The target was a bacterial regulatory protein of the GntR family, from Streptococcus urinalis, and the binder was an antibody Fv, with each chain numbered sequentially.

Target sequence: MEERNAITQYEQLALLIAKKIAKGQFKEHEKLNPIPKIGDEYSVSRETARKGLKLLESHGVLDFKHGSGVTVASSANAERFINLYQNIVAFTEIQHKISDSIEEQKSYLGELSSLYSHLIDETNE

Starting design: VH: EVQLVESGGGLVQPGGSLRLSCAASGFSISDYAIHWVRQAPGKGLEWVARIDLEEDDTNYADSVKGRFTISADTSKNTAYLQMNSLRAEDTAVYYCARVLGPDTDRALAYWGQGTLVTVSS VL: DIQMTQSPSSLSASVGDRVTITCRASQDILRSLAWYQQKPGKAPKLLIYSASRRASGVPSRFSGSGSGTDFTLTISSLQPEDFATYYCQQNVGDPQTFGQGTKVEIK

The predicted pose of the binder on its target:
């Protein structure tokens, strides 16, 4: 089974943009670059860039305006978005660490069982 | 079993061209991004290009943009790096590599053995 | 472009030592950092992805930590097969830049 990152590329993009907004690199009501340029800037496809910006809109971080592009709606919502997604990542990392630990313990139990079987065989001769 | 095998390296004069091949097996190149990474003799690793067929997306390092073209042939499950206008600083071992997962992490989990390109008069 | 700076460039260590290598990004890369091991004449091998996740088959003595701009690879008890060069790489965006490498040598 292949292991995966906790969040997708468009979620990573959204989180990076939200962090810039929260740090004041984009001010409230400031217009962002067009989607194709954001895609180039963050090295993702136009579709991935659009998904990331739409995710931020759904959280009240950005506003999509008809014919006018995308603007920053709320820095406070950017901070809430960051906290939410950092918690999602942290939760998933703990789950993976627990799963990895269980698999390692299963491996050690297999080794112990094999050694025990060998010892039983030698003592029964 | 996932495998990547590079070929097409060799000696070429400055200004010349080569095409590298990355033959993939154990997975479909339609599903995973393929990267080229190079390493000059005695130097570190340098990212060169990637192709993501699912996203219909390619990109290049500035040092090769306009000179190199990454492409793929899904019927042969093979990626290519067409290298034109080669320069001495392009001398390196070229590796192809596949990302770990289809859309989440771009870490390069599978690597070929590398093919040497030498650009010298 | 995002610059990745590794420290130290080289180190000497004995078998059994705890080894720590750091990597600093010039801007926030979240947890999109990988660590690779490379031995002479061979391709790099993925050790850690997403800053802290061990790749399949990588021994538990290897661990990664960090997020944002500062990252650490730790080898808890160095083994003879661990003498190699280690690279970090950001993969949050293109170009997916590597650190300059850290050579771990026998003391």
């Amino acid at each position: 089974m292949e292991e995966r990152n906790a969040i997708t590329q468009y979620e990573q993009l959204a989180l990076l943009i939200a962090k810039k907004i929260a740090k004041g690199q984009f001010k409230e009501h400031e217009k962002l670059n067009p989607i194709p340029k954001i895609g180039d800037e963050y090295s993702v496809s136009r579709e991935t860039a659009r998904k990331g910006l739409k995710l931020l809109e759904s959280h009240g971080v950005l506003d999509f305006k008809h014919g006018s592009g995308v603007t920053v709606a709320s820095s406070a919502n950017a901070e809430r978005f960051i906290n939410l997604y950092q918690n999602i990542v942290a939760f998933t990392e703990i789950q993976h660490k627990i799963s990895d630990s269980i698999e390692e313990q299963k491996s050690y139990l297999g080794e112990l069982s094999s050694l025990y079987s060998h010892l039983i065989d030698e003592t029964n001769e | 079993e996932v495998q990547l095998v590079e070929s097409g390296g060799g000696l070429v004069q400055p200004g010349g061209s080569l095409r590298l091949s990355c033959a993939a097996s154990g997975f479909s190149i339609s599903d995973y991004a393929i990267h080229w990474v190079r390493q000059a003799p005695g130097k570190g690793l340098e990212w060169v290009a990637r192709i993501d067929l699912e996203e219909d997306d390619t990109n290049y390092a500035d040092s090769v943009k306009g000179r190199f073209t990454i492409s793929a042939d899904t019927s042969k499950n093979t990626a290519y790096l067409q290298m034109n206008s080669l320069r001495a600083e392009d001398t390196a071992v070229y590796y192809c590599a596949r990302v770990l997962g289809p859309d989440t992490d771009r870490a390069l989990a599978y690597w070929g053995q590398g093919t040497l390109v030498t650009v010298s008069s | 472009d995002i610059q990745m700076t590794q420290s130290p460039s080289s180190l000497s260590a004995s078998v059994g030592d705890r080894v720590t290598i750091t990597c600093r990004a010039s801007q926030d890369i979240l947890r999109s950092l990988a660590w690779y091991q490379q031995k002479p004449g061979k391709a790099p091998k993925l050790l850690i992805y997403s800053a802290s996740r061990r790749a399949s088959g990588v021994p538990s003595r290897f661990s990664g930590s960090g997020s944002g701009t500062d990252f650490t690879l730790t080898i808890s008890s160095l083994q003879p097969e661990d003498f190699a060069t280690y690279y970090c790489q950001q993969n949050v965006g293109d170009p997916q830049t590597f650190g300059q490498g850290t050579k771990v040598e026998i003391k």

Every structure and every effect on binding described here was computed, and none was measured.

The first trial made the mutation V92→I in CDR-L3 of VL. V92 had made only light contact with the target's Q12, L16 and Y42. The change was expected to help, so I92 became part of the working design. The new side chain packed against the target's L16, even as VH T104 lost its contacts with T8 and Q12. A likely reason is that the larger aliphatic group covered more of the greasy leucine.

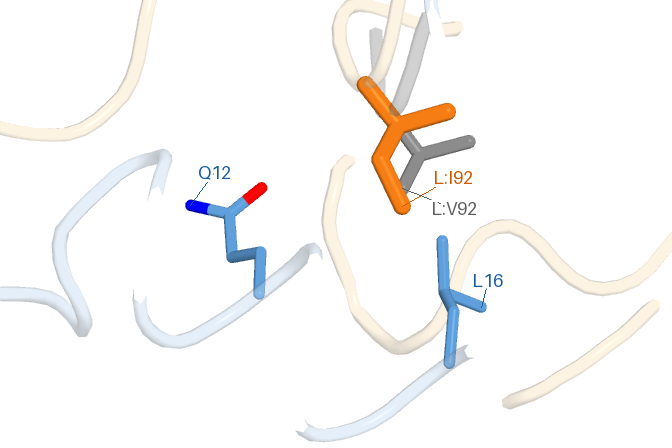
Close-up of VL V92→I, with the old side chain in gray, the new one in orange and the target's Q12 and L16 in blue. Here and below, any dashes link polar atoms that lie close in one sampled model; the text goes by what most predictions agree on, which may be fewer bonds.

The second trial paired two VL mutations, D28→V in CDR-L1 and S52→R in CDR-L2. D28 had formed a salt bridge with the target's K19 and rested on L16, while S52 had hydrogen-bonded to E93. Together they were expected to hurt badly, and the working design stood. The model gave no trustworthy placement, so there were no new contacts to read. Valine has no charge to offer K19, which probably contributed, but the pair can't be separated.

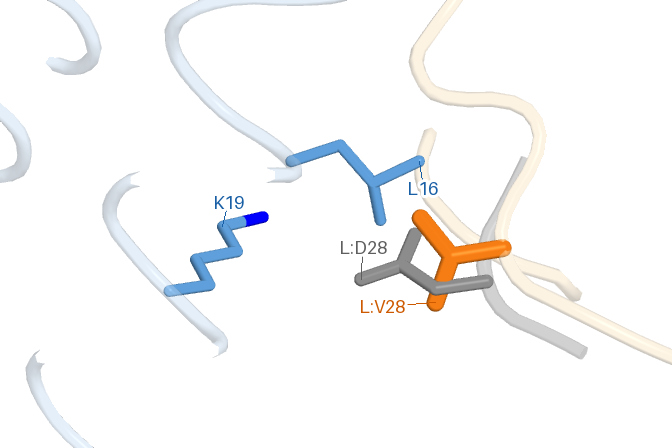
Close-up of VL D28→V, with the target's L16 and K19.

Next came D103→Y in CDR-H3 of VH, a single mutation. D103 had only brushed the target's T8. A large loss in binding was predicted, and the mutation was dropped. Again the complex couldn't be placed with confidence. The old contacts don't account for so big an effect; perhaps the bulky aromatic ring simply had no room.

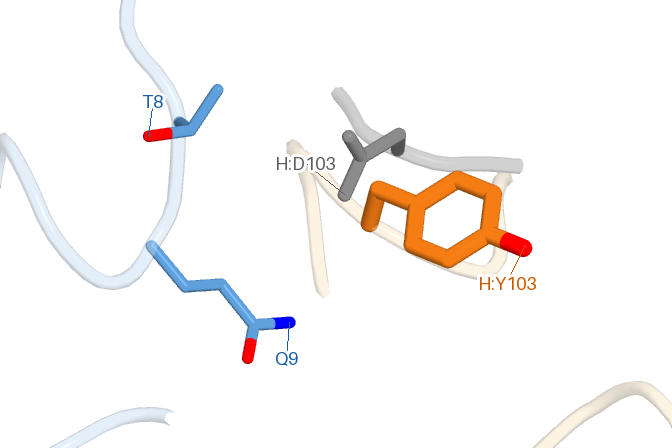
Close-up of VH D103→Y, with the target's T8 and Q9.

The fourth trial combined VH D57→I in CDR-H2 with VL D94→N in CDR-L3. D57 had no lasting contact with the target, whereas D94 touched S43 and hydrogen-bonded to it through its own backbone. This pair was expected to help a great deal, and both mutations joined the working design. I57 now packed on the target's S43, V44 and S45. N94 hydrogen-bonded to D40, through both side chain and backbone, and paired backbone to backbone with E41. Nearby, VH N59 and R106 gained contacts around S43. Swapping an acid for a neutral amide beside D40 and E41 should ease charge repulsion, though the benefit can't be divided between the two mutations.

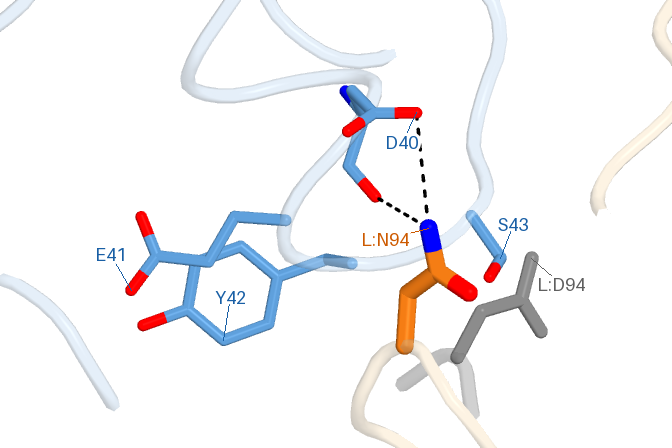
Close-up of VL D94→N, the old binder laid onto the new pose, with the target's D40, E41, Y42 and S43.

In the fifth trial, VH R106→S in CDR-H3 was joined by VL Q27→W in CDR-L1. R106 had hydrogen-bonded to the target's Q9 and to the backbone of Y42 and S43; Q27 had no steady contact. The pair was expected to hurt badly and was set aside. No reliable pose emerged. Serine is probably too short to replace what arginine reached, but the tryptophan may share the blame.

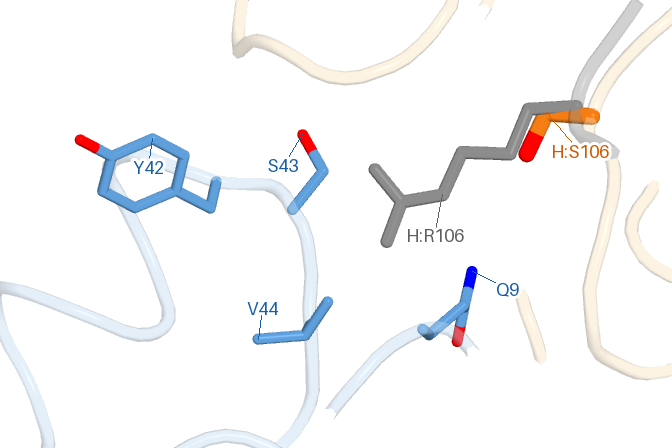
Close-up of VH R106→S, with the target's Q9, Y42, S43 and V44.

Then two VL mutations were tried together, S52→N in CDR-L2 and I92→F in CDR-L3. S52 now made only slight contact with E93, and I92 packed on L16. The prediction was a heavy loss, so neither was kept. N52 still grazed E93, and F92 actually gained contacts, with Q12, L13, L16 and V44. But the whole pose shifted, and VH R50 and E55 lost their hydrogen bonds to S43 and S45. The larger aromatic ring may have forced that shift.

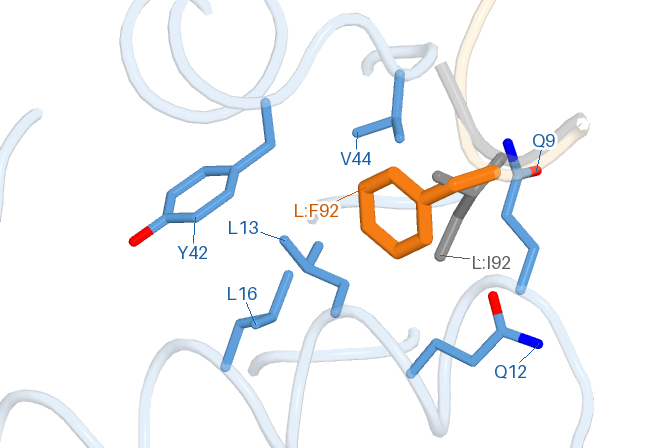
Close-up of VL I92→F, the old binder laid onto the new pose, with the target's Q9, Q12, L13, L16, Y42 and V44.

The seventh trial changed neighbors in CDR-L1 of VL, L30→P and R31→K. L30 had packed across the target's Q12, L15, L16 and K19, and R31 had held a salt bridge with E93. Binding was expected to suffer badly, and the working design was unchanged. K31 kept the salt bridge, as its positive charge would allow, while P30 touched only L16. That points toward the lost leucine surface as the likelier problem, without proving it.

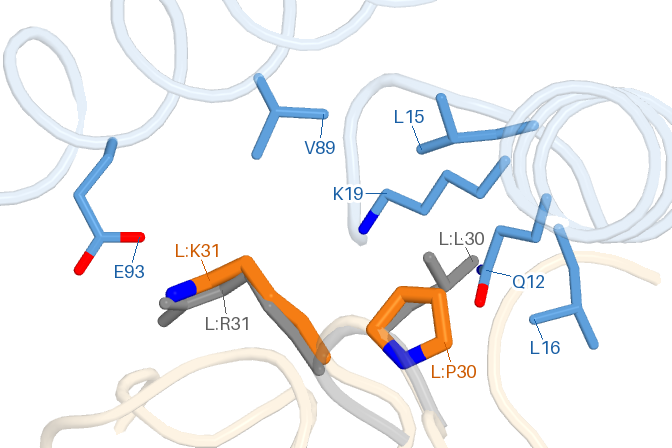
Close-up of VL L30→P and R31→K, with the target's Q12, L15, L16, K19, V89 and E93.

VH T104→S in CDR-H3 and VL I92→L in CDR-L3 followed. T104 had light contacts from E3 to Q12 of the target, and I92 still sat on L16. Small as these swaps look, they were expected to do serious harm together, and they were not adopted. S104 formed a backbone hydrogen bond to Q12, and L92 reached both L16 and Y42. N94, however, lost its hydrogen bond to D40 and its packing on E41. The direct contacts don't explain the size of the loss.

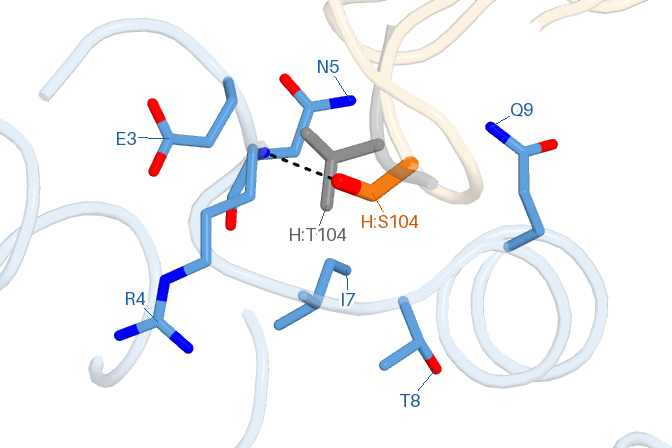
Close-up of VH T104→S, with the target's E3, R4, N5, I7, T8 and Q9.

The ninth trial stayed in VH, with L53→P in CDR-H2 and R106→D in CDR-H3. L53 had no steady contact with the target; R106 still had its hydrogen bonds to Q9, Y42 and S43. This pair, too, was expected to hurt badly, and the working design carried on without it. The model again offered no dependable pose. Reversing the charge at 106 removed the long, basic side chain that made those bonds, a plausible cause, although the proline could also have contributed.

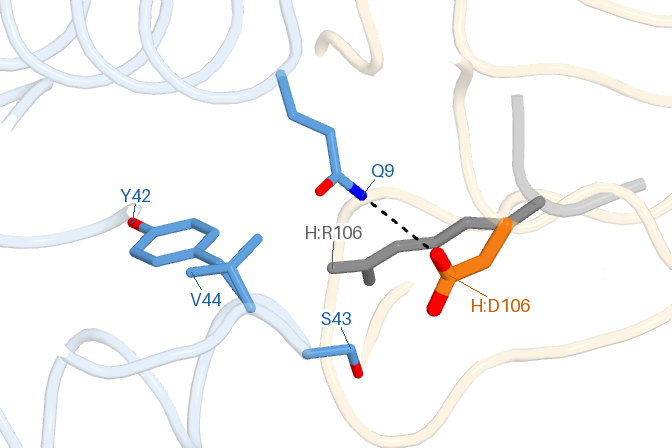
Close-up of VH R106→D, with the target's Q9, Y42, S43 and V44.

Two VL side chains were then trimmed, S32→G in CDR-L1 and I92→A in CDR-L3. S32 had hydrogen-bonded to the target's Q12, and I92 had packed on L16. Much weaker binding was predicted, and both were rejected. G32 made no steady contact, A92 only grazed L16 and Y42, and N94 lost its hold on D40 and E41. Less polar reach and less greasy surface probably both counted, in unknown proportion.

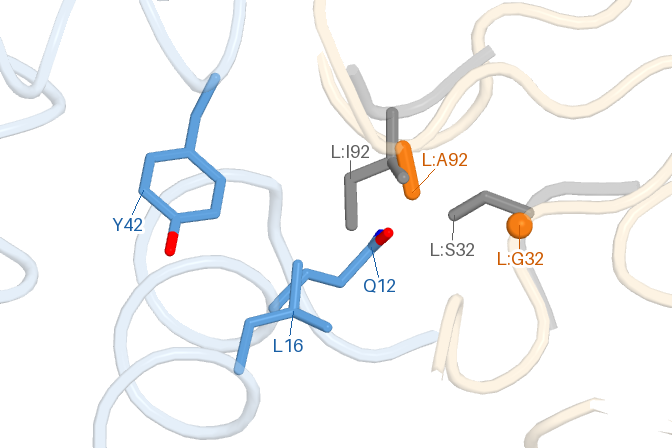
Close-up of VL S32→G and I92→A, with the target's Q12, L16 and Y42.

VH R106→L was tested alone in the next trial. The arginine's job was as before: hydrogen bonds to Q9 and to the backbone of Y42 and S43. The mutation was expected to hurt, plainly though less drastically than the earlier pairs, and R106 stayed. L106 still packed on Q9, but a hydrocarbon side chain can't hydrogen-bond, which is the probable cost.

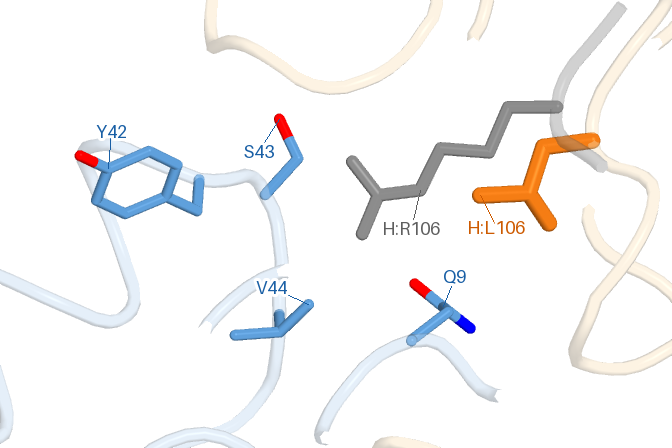
Close-up of VH R106→L, with the target's Q9, Y42, S43 and V44.

The twelfth trial placed a long basic side chain in CDR-H3 of VH, T104→R. T104 had made only light contacts, from E3 to Q12. The mutation was expected to make almost no difference, and it was not carried forward. R104 hydrogen-bonded to the backbone of the target's E3, and its own backbone bonded to N5. Perhaps these merely replaced what the threonine had offered.

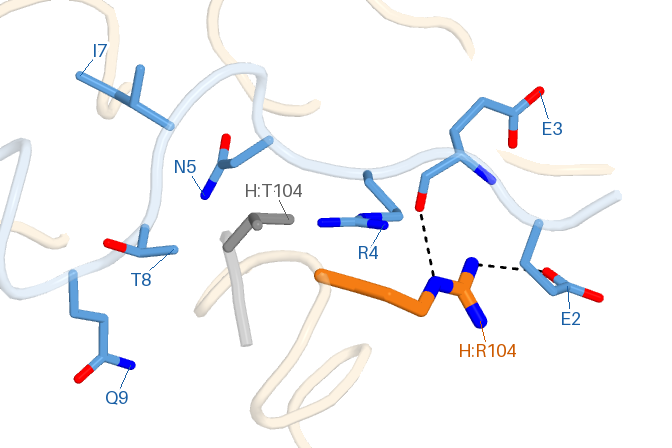
Close-up of VH T104→R, with the target's E2, E3, R4, N5, I7, T8 and Q9.

VH E54→K in CDR-H2 came next, at a position with no steady target contact. Little change was expected here as well, and the working design kept E54. K54 found no steady partner either. A few contacts appeared elsewhere, including VH L100 on the target's E3, with no predicted gain to show for them.

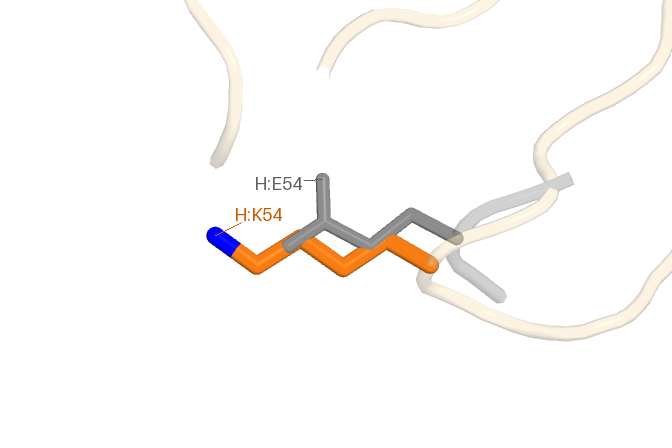
Close-up of VH E54→K, where no target residue is close enough to be drawn.

The fourteenth trial put asparagine at two VL positions, R53→N in CDR-L2 and I92→N in CDR-L3. R53 had hydrogen-bonded to the target's H96 and packed on it, and I92 had covered L16. Together they were expected to hurt badly, and neither was retained. The model settled on no credible pose. A polar amide is a poor match for L16, one likely fault, but the lost arginine can't be excluded.

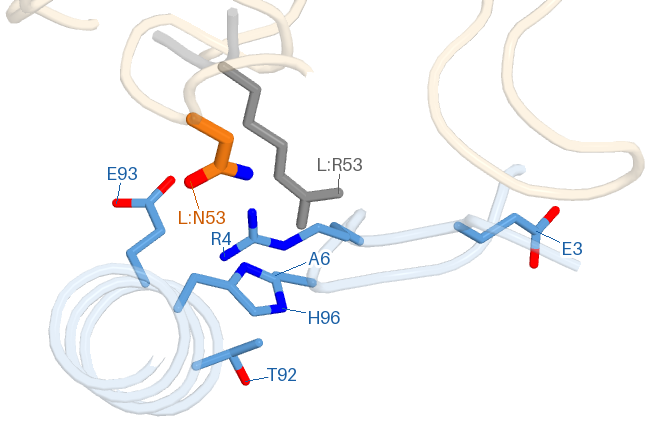
Close-up of VL R53→N, with the target's E3, R4, A6, T92, E93 and H96.

Two tyrosines followed, VH R50→Y in CDR-H2 and VL Q27→Y in CDR-L1. R50 had hydrogen-bonded to the backbone of the target's S43 and packed on it; Q27 still had no steady contact. The pair was expected to hurt, and the working design stayed put. Y50 kept both kinds of contact with S43, and Y27 added none. The losses lay nearby, where I57 let go of S45, N59 of S43, and N94 of its hydrogen bond to D40. Which tyrosine was responsible is unclear.

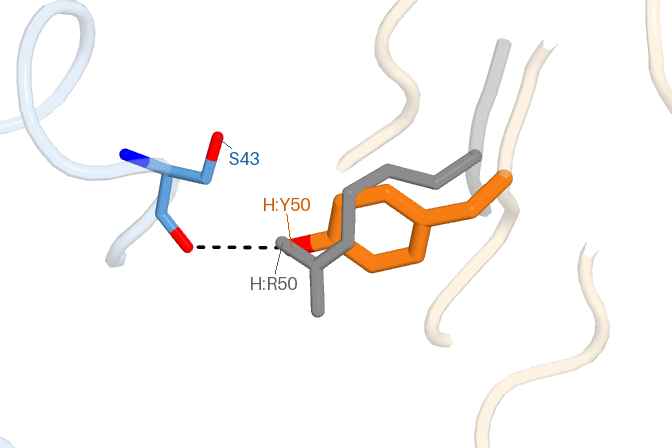
Close-up of VH R50→Y, with the target's S43.

The sixteenth trial made one mutation in CDR-H3 of VH, G101→D. G101 had no steady contact with the target. The mutation was expected to help, and D101 entered the working design. The aspartate didn't touch the target either. Instead, T104 gained a backbone hydrogen bond to Q9, and VL R53 moved its hydrogen bond from H96 to the backbone of N5. Any benefit was therefore indirect, and the contacts don't show how it arose.

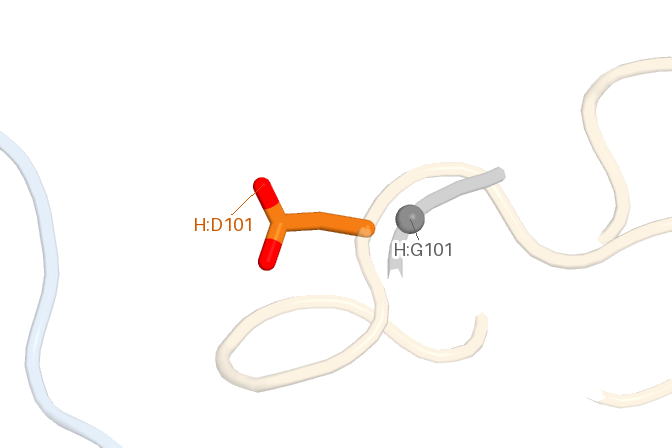
Close-up of VH G101→D, where no target residue is close enough to be drawn.

That was the last trial, and its product was the best design overall. It carried VH D57→I and G101→D with VL V92→I and D94→N, and was predicted to bind far better than the start.

Final design: VH: EVQLVESGGGLVQPGGSLRLSCAASGFSISDYAIHWVRQAPGKGLEWVARIDLEEDITNYADSVKGRFTISADTSKNTAYLQMNSLRAEDTAVYYCARVLDPDTDRALAYWGQGTLVTVSS VL: DIQMTQSPSSLSASVGDRVTITCRASQDILRSLAWYQQKPGKAPKLLIYSASRRASGVPSRFSGSGSGTDFTLTISSLQPEDFATYYCQQNIGNPQTFGQGTKVEIK

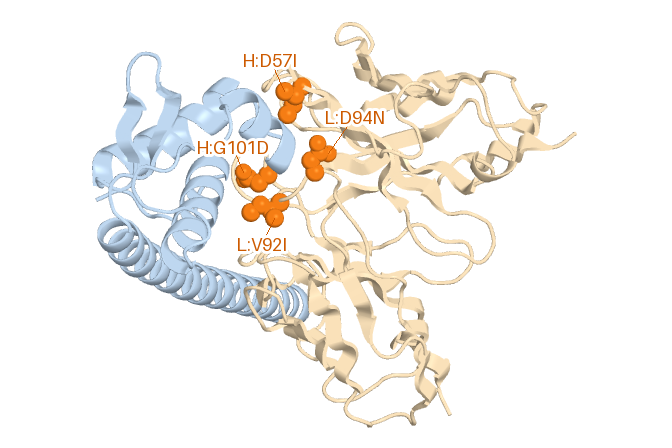
The whole final complex, target in pale blue and binder in pale orange, with the side chains that differ from the start shown as orange spheres.

So what does this target seem to want? At its L16, the predictions favor isoleucine at VL 92: it beat valine directly, while phenylalanine, leucine, alanine and asparagine all did badly, though always alongside another mutation. L30 beside it looks worth keeping as broad greasy cover.

Near the target's Q9, Y42 and S43, VH 106 calls for arginine. Leucine alone was worse, and serine and aspartate failed in pairs. Around S43 to S45, isoleucine at VH 57 fits well, and asparagine at VL 94 suits the acidic D40 and E41, but those two arrived together and share the credit.

Charge should be matched: an acid at VL 28 for K19, and basic side chains at VL 31 and 53 near E93. The evidence there comes only from paired mutations. VL S32 and S52 are also safer left alone, with the same doubt.

In CDR-H3, tyrosine at VH 103 is the clearest thing to avoid, since it was tried alone. VH 104 tolerated arginine, and VH 54 tolerated lysine, without gain. And G101→D is a reminder that a residue can be predicted to help without touching the target at all.